Biochemist: One arginine on the target stands out, held by acidic side chains from the binder. The target is a bacterial integrase, possibly a single domain, and the binder is a 66-residue minibinder with two helices.

Target: MYHKYYDDVLILLKTGLRISELCGLTIMDVDFIHEVVVIDHQLLKSKEQGYYIETPKTKSGTRQVPLSKETIQAFQRMMKKRPKAEPFVIDGRGNFLFVNQKGKPKVAIDYNMLFVRMVKKYNKYHRDNPLPHITPHTLRHTFCTRLASKNMNPKDLQYIMGHSNISITMNWYAHASIDTAKSEVQRLIA

Starting binder: EPLTPEEMRSLSRAADAEERLLLALLAWALLDDGDPDQPALRREAKRRLREYIREFRAFIELLRRE

Here is the predicted structure of the unmutated complex.
Amino acid sequence: MYHKYYDDVLILLKTGLRISELCGLTIMDVDFIHEVVVIDHQLLKSKEQGYYIETPKTKSGTRQVPLSKETIQAFQRMMKKRPKAEPFVIDGRGNFLFVNQKGKPKVAIDYNMLFVRMVKKYNKYHRDNPLPHITPHTLRHTFCTRLASKNMNPKDLQYIMGHSNISITMNWYAHASIDTAKSEVQRLIA
Amino acid sequence: EPLTPEEMRSLSRAADAEERLLLALLAWALLDDGDPDQPALRREAKRRLREYIREFRAFIELLRRE
């Protein structure tokens, strides 16, 4: 029924994580008892280095993000689907949750390509009302806007988003409430 | 500049519509082409897009009024 990427994107949308934070999650990062996910590293890949882990430069990048029941269920489905083999350990971290069929961790480019294919498929059938470019950042912005629009305390929003400066959070809030809304509507109508 | 409570409620509705649209698009676009649910999910994604546009237009109109 659900595509192999459905839960990946659901989790991204419901937690607001940076894409590289999502890619770096391991089984040990999900706390089902306290219903949080612990964010304290990112997984990246380049031609030069292959896979590598980055830890946050400031403490603001280290955080716990609360999980809804829907999000917890998505993590549980991901854990059931994981290959039993343990193919990668990078800087002492293994058992990555978001792996391909070969058991290798997915990275940002895999998700960017997914969104490109999704938008292209939709626009093939709806040429008069095409979708704009959608990226993992779009989903994180949607999450932030939803929380801000429901009057989340700005300091709490800053913590959840992992912003090092409260003004960054306030700029996202102001940007979402004016410029982003105008831009999204204009793109979708045009 | 802070939004009024009315503007915040309108933004909240628009953001909720955006989330539903994104999930509907993912459900449809990520199905295999031969899946019997393809036509129904395509219609749902189009419906959610119309709702999203309506809610954001309402929000924009509210901002212009003030």
């Amino acid at each position: 029924m659900y595509h192999k990427y459905y839960d990946d994107v659901l989790i991204l949308l419901k937690t607001g994580l940076r894409i590289s934070e999502l890619c770096g999650l391991t089984i040990m990062d999900v706390d089902f008892i306290h219903e949080v996910v612990v964010i304290d590293h990112q997984l990246l890949k380049s031609k030069e280095q292959g896979y590598y882990i980055e830890t946050p430069k400031t403490k603001s990048g280290t955080r716990q993000v609360p999980l809804s029941k829907e999000t917890i269920q998505a993590f549980q489905r991901m854990m059931k689907k994981r290959p039993k083999a343990e193919p990668f350990v990078i800087d002492g971290r293994g058992n990555f949750l978001f792996v391909n069929q070969k058991g290798k961790p997915k990275v940002a480019i895999d998700y960017n390509m997914l969104f490109v294919r999704m938008v292209k498929k939709y626009n093939k059938y709806h040429r008069d009302n095409p979708l704009p470019h959608i990226t993992p950042h779009t989903l994180r912005h949607t999450f932030c806007t939803r929380l801000a629009s429901k009057n989340m305390n700005p300091k709490d929003l800053q913590y959840i988003m992992g912003h090092s400066n409260i003004s960054i959070t306030m700029n996202w809030y102001a940007h979402a409430s004016i410029d982003t809304a105008k831009s999204e509507v204009q793109r979708l109508i045009a | 500049e802070p939004l009024t409570p009315e503007e915040m409620r309108s933004l909240s509705r628009a953001a909720d519509a955006e989330e539903r649209l994104l999930l509907a698009l993912l459900a449809w676009a990520l199905l295999d082409d031969g899946d019997p649910d393809q036509p129904a999910l395509r219609r749902e994604a189009k419906r959610r897009l119309r709702e999203y546009i309506r809610e954001f237009r309402a929000f924009i109109e509210l901002l212009r009024r003030e």

Structural biologist: That is target Arg146, which forms salt bridges with binder Asp16 and Glu19. Every structure and binding effect here comes from computation, not experiment. Each variant is made from the best design so far and compared with it.

Biochemist: What happens on mutating binder tyrosine 52 to phenylalanine? From the second helix, it hydrogen-bonds to target Glu184 and rests against Leu188.

Structural biologist: The variant underperforms in silico and is set aside. No reliable bound arrangement emerges, but phenylalanine lacks only the hydroxyl, so the missing hydrogen bond is a plausible cause.

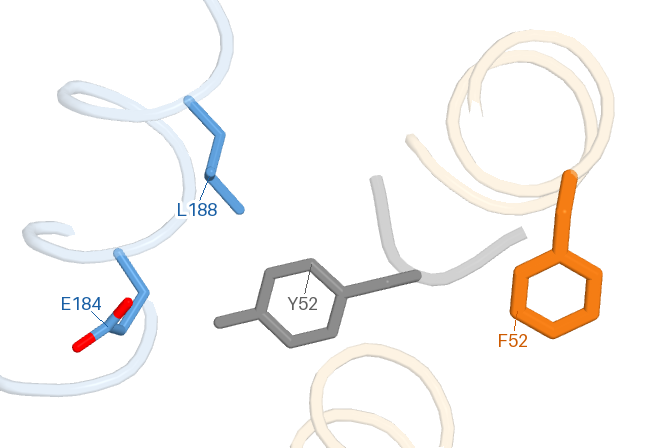
Tyrosine 52 (gray) to phenylalanine (orange), overlaid on the earlier pose, with target Glu184 and Leu188 (blue). Only one of the repeated predictions is pictured each time, with dashes for its possible hydrogen bonds; the text goes by what most predictions agree on, which may be fewer bonds.

Biochemist: Along that helix, Arg57 grazes target Val185. What about arginine 57 to phenylalanine?

Structural biologist: Predicted binding is far weaker, and the binder's placement becomes uncertain. That faint contact doesn't explain so large a loss.

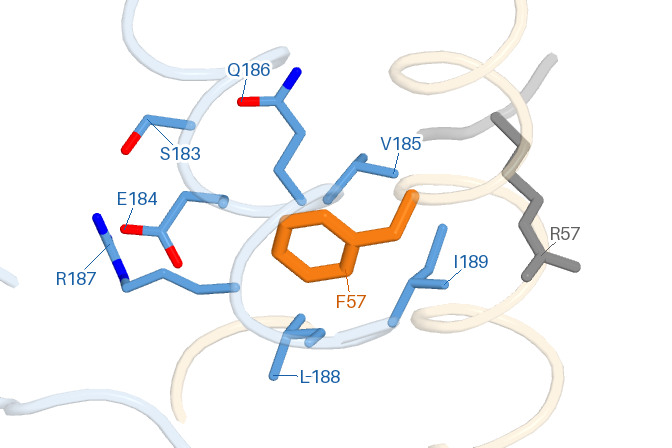
Arginine 57 to phenylalanine, overlaid on the earlier pose, near target Val185 and Leu188.

Biochemist: And leucine 30 to methionine? It ends the first helix, against target His3 and Leu114.

Structural biologist: The prediction hardly moves, so leucine stays. Methionine keeps His3 but loses Leu114, and seems a passable substitute as another nonpolar chain of similar size.

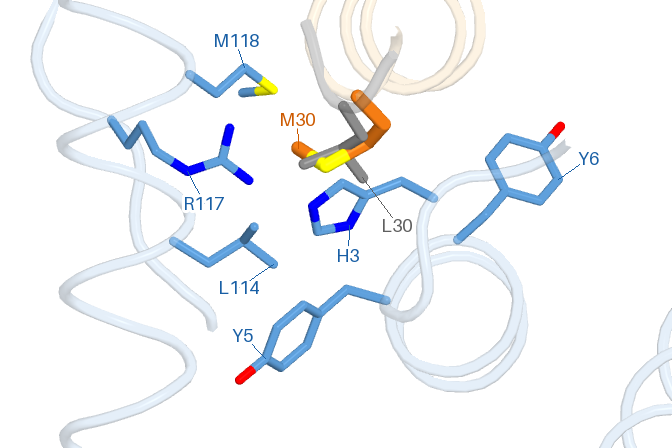
Leucine 30 to methionine, with target His3, Leu114 and Met118.

Biochemist: Take leucine 26 to glutamate with arginine 42 to proline. Leu26, in the first helix, meets target Tyr6 and Val9; Arg42, in the second, meets target Tyr125 and His126.

Structural biologist: That pair underperforms badly in silico, with no dependable complex to inspect. Burying a charge is costly and proline disrupts helices, so either could be responsible.

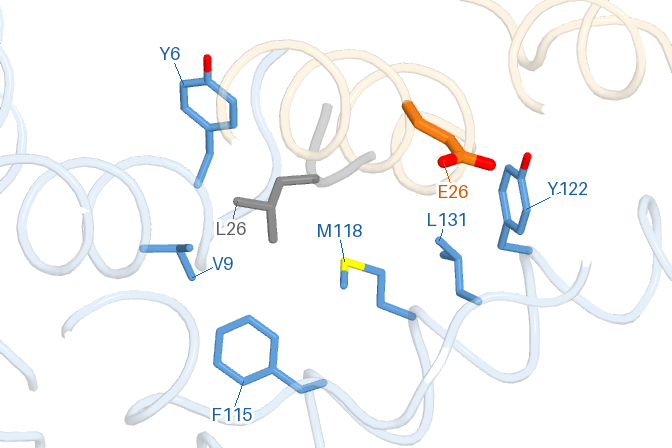
Leucine 26 to glutamate, overlaid on the earlier pose, with target Tyr6, Val9 and Met118.

Biochemist: Back at the light contact with target Val185, how does arginine 57 to tyrosine fare?

Structural biologist: It is predicted to bind much more weakly, again without a trustworthy placement. Both aromatic rings do poorly, suggesting that this position prefers something flexible or charged, though the contacts don't show why.

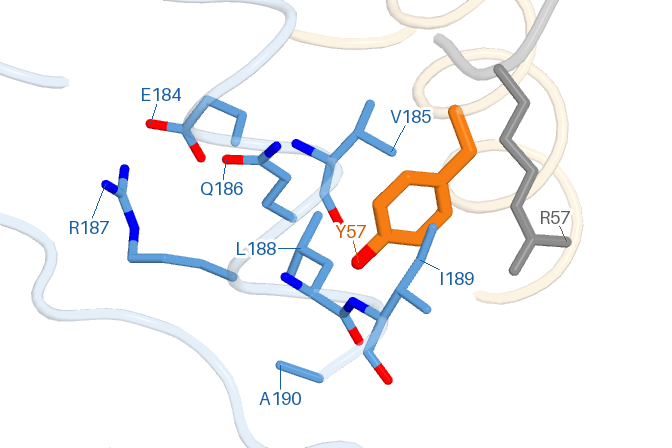
Arginine 57 to tyrosine, overlaid on the earlier pose, near target Val185 and Ile189.

Biochemist: What of glutamate 18 to arginine with arginine 42 to tyrosine? First-helix Glu18 hydrogen-bonds to target Thr142 but lies near the like charge of target Glu184. Arg42 leans on target Tyr125 and His126.

Structural biologist: Modelled binding weakens, so the starting design stands. The new contacts are too uncertain to read. Losing the hydrogen bond may outweigh any relief from repulsion, but the tyrosine could also be at fault.

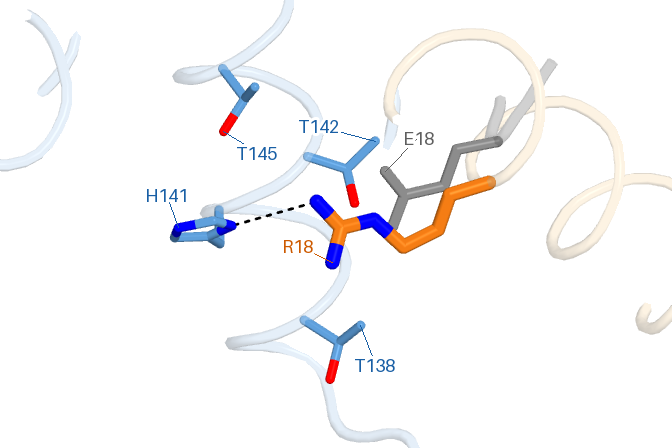
Glutamate 18 to arginine, with target Thr138, His141 and Thr142.

Biochemist: And lysine 46 to glutamate, where the second helix touches target His126?

Structural biologist: This one outperforms the start in silico and is carried forward. Glu46 still touches His126 and adds a hydrogen bond to it, although binder Ile60 loses target Ala181. A carboxylate can accept a hydrogen bond from histidine, which probably makes it the better partner.

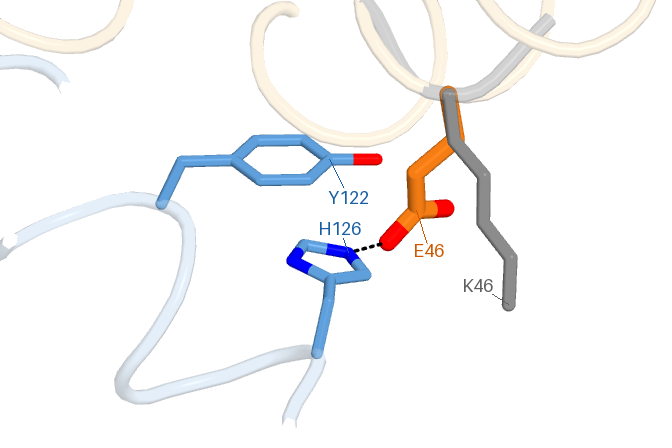
Lysine 46 to glutamate, with target Tyr122 and His126.

Biochemist: In that design, Leu31, in the loop between the helices, only brushes target Lys121. What does leucine 31 to glycine do?

Structural biologist: It makes no real difference to predicted binding and isn't kept. Glycine skims target Tyr2 and Lys121, while binder Asp33 gains a salt bridge to Lys121 and Ile60 regains target Ala181. The leucine side chain apparently contributes little.

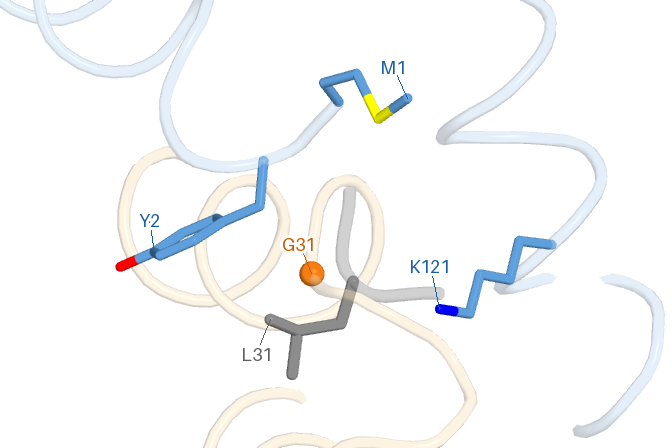
Leucine 31 to glycine, with target Met1, Tyr2 and Lys121.

Biochemist: Consider leucine 22 to threonine with alanine 29 to tryptophan, both in the first helix. Leu22 nestles among target Leu13, Ile134 and Leu139. Ala29 touches target Met118, and its backbone hydrogen-bonds to Lys121.

Structural biologist: Together they underperform in silico and are dropped. Thr22 loses Ile134, while Trp29 spreads over target Leu114, Arg117, Met118 and Lys121 without that hydrogen bond. Some contacts appear elsewhere, but the helix's early turns lose packing against target Thr145 and Ser149. Threonine may be too small and polar for its pocket, or tryptophan may shift the helix.

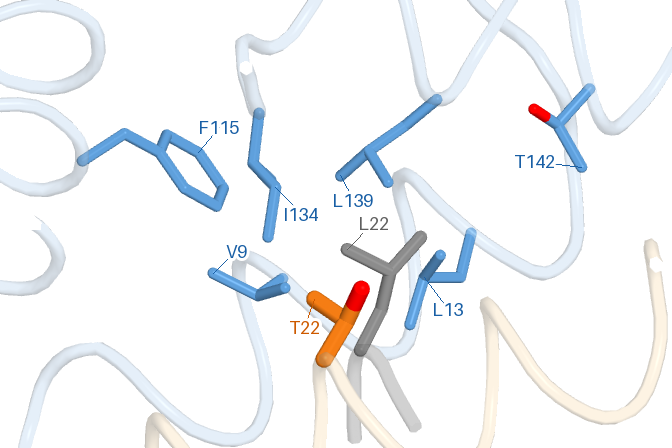
Leucine 22 to threonine, with target Leu13, Ile134 and Leu139.

Biochemist: How about leucine 26 to alanine, facing target Tyr6 and Val9?

Structural biologist: It is predicted to bind far more tightly and joins Glu46 in the best design so far. Alanine keeps both contacts, and binder Ala27, Leu30 and Leu49 now reach target Tyr6, Met118 and Leu131, respectively. A small, uncharged side chain probably lets the binder settle closer.

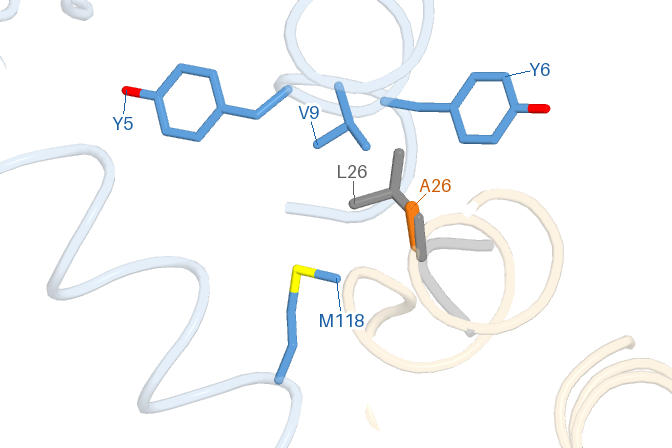
Leucine 26 to alanine, with target Tyr6, Val9 and Met118.

Biochemist: Ile53, in the second helix, lies against target Leu188. What comes of isoleucine 53 to arginine?

Structural biologist: The two are about level in silico, so isoleucine remains. Arginine swaps that packing for a hydrogen bond to target Asn129, and binder Arg42 loses target His126. The gain and losses may cancel.

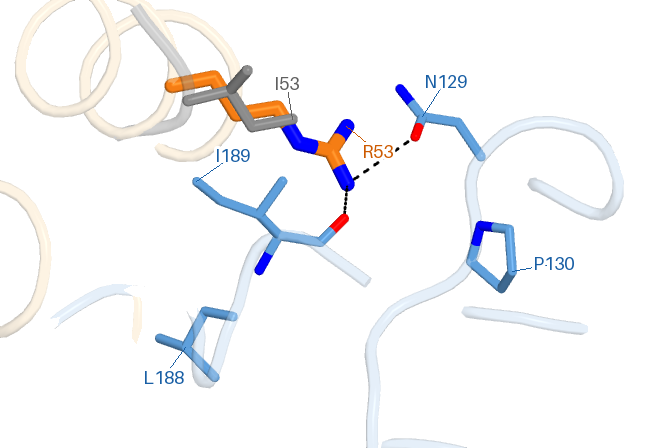
Isoleucine 53 to arginine, with target Asn129 and Leu188.

Biochemist: And leucine 63 to tyrosine? It sits late in that helix, with no consistent target contact.

Structural biologist: Expected binding is essentially unchanged, and the mutation is left out. The bridge from binder Asp33 to target Lys121 shows up, but tyrosine finds no stable partner, presumably because it lies outside the interface.

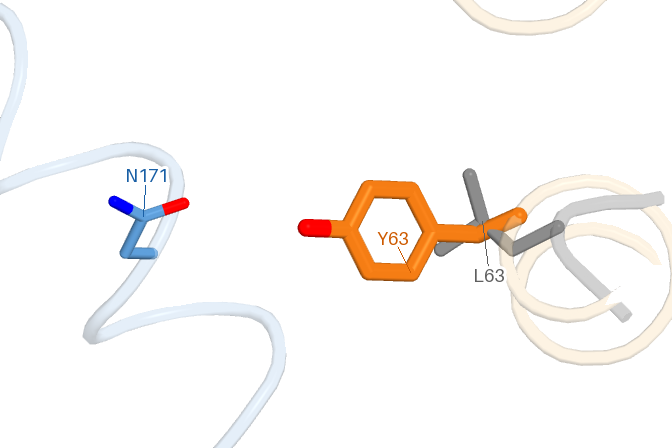
Leucine 63 to tyrosine, with the old binder overlaid on the new pose, and target Asn171.

Biochemist: What about tryptophan 28 to methionine? That first-helix ring covers target Lys121, Tyr122 and Tyr125.

Structural biologist: It comes out roughly even in the predictions, so tryptophan stays. Methionine gives up Tyr125, holds the others and makes a backbone hydrogen bond to Lys121. Binder Ala45 reaches Tyr122 and Asp33 pairs with Lys121, while Arg42 loses target His126. A flexible nonpolar chain seems sufficient here.

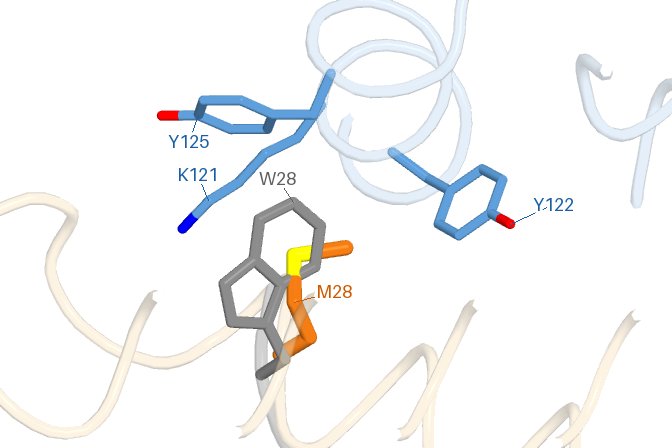
Tryptophan 28 to methionine, with target Lys121, Tyr122 and Tyr125.

Biochemist: Suppose leucine 21 to alanine comes with leucine 31 to glycine. First-helix Leu21 just reaches target Leu131, and Leu31 lightly touches target His3 and Lys121.

Structural biologist: The pair outperforms the best design so far in silico, and both are kept. Ala21 has no lasting contact, and Gly31 only grazes His3. Binder Trp28, Ala29 and Asp33 all gain interactions with Lys121, though Ala26 loses target Tyr6 and Arg42 loses target His126. Less bulk and a freer loop may improve the fit. Glycine alone is neutral in an earlier design and alanine never appears alone, so neither can take the credit.

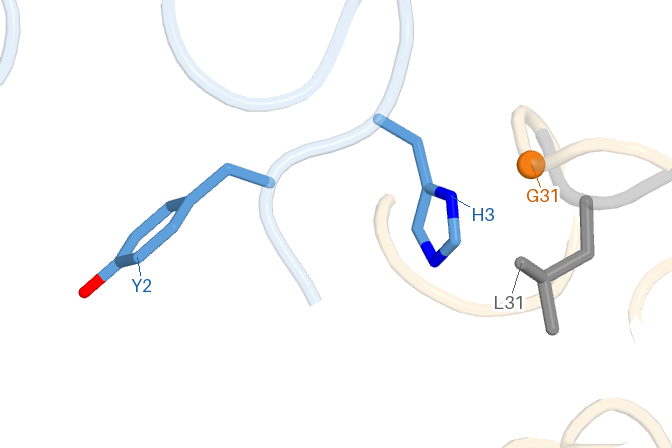
Leucine 31 to glycine, with target Tyr2 and His3.

Biochemist: Ile53 now makes only glancing contact with target Leu188. How does isoleucine 53 to glutamate compare?

Structural biologist: Computed binding stays about the same, and it isn't adopted. Glutamate forms a salt bridge with target Arg187, and binder Phe56 gains target Thr180. With either charge tolerated, this position probably lies at the rim, where water competes for polar partners.

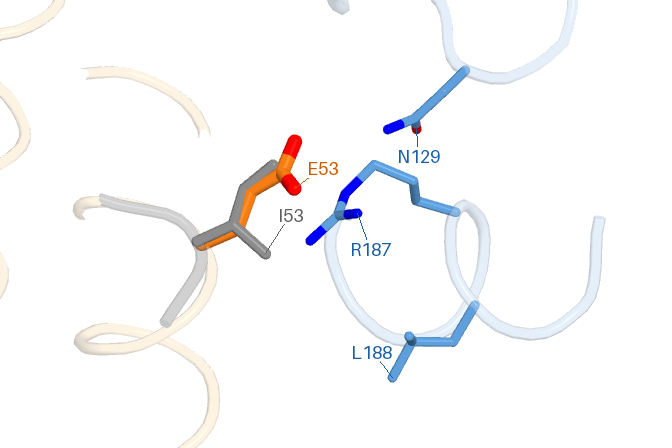
Isoleucine 53 to glutamate, with target Asn129, Arg187 and Leu188.

Biochemist: Which design is best overall?

Structural biologist: The one combining leucine 21 to alanine, leucine 26 to alanine, leucine 31 to glycine and lysine 46 to glutamate. It is predicted to bind far more tightly than the start, with a confidently modelled interface.

Its sequence: EPLTPEEMRSLSRAADAEERALLALAAWALGDDGDPDQPALRREAERRLREYIREFRAFIELLRRE

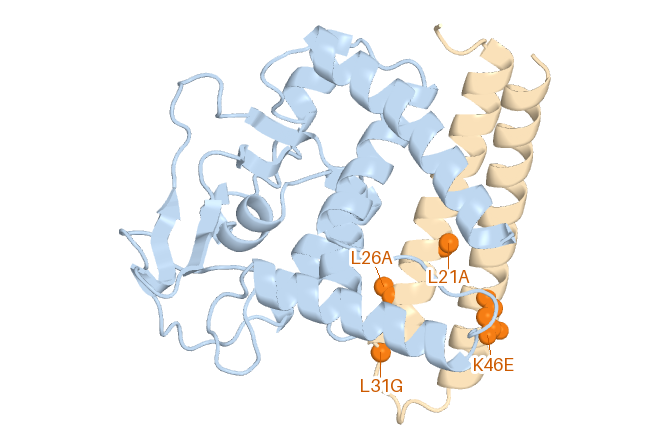
The final complex, with the target pale blue, the binder pale orange and the mutated side chains as orange spheres.

Biochemist: So what does this target want from a binder?

Structural biologist: The predictions favor a first helix with acidic and nonpolar stretches. Binder Asp16 and Glu19 pair with the target's basic patch of Lys14, Arg146 and Lys150, and Glu18 hydrogen-bonds to target Thr142. Binder Leu22, Leu23 and Leu25 cover the nonpolar surface, alongside sizeable hydrophobic residues at 28 and 30, with Leu49, Phe56 and Ile60 adding packing from the second helix. Several of these roles rest on modelled contacts alone.

The clearest predicted preferences are a small alanine at 26 and glutamate at 46, facing target His126. Trimming 21 and 31 together also helps, while 53 and 63 tolerate the changes tried. The predictions favor keeping the hydroxyl of Tyr52 and avoiding aromatic rings at 57. They also disfavor Glu26 with Pro42, Arg18 with Tyr42, and Thr22 with Trp29, each judged only as a pair.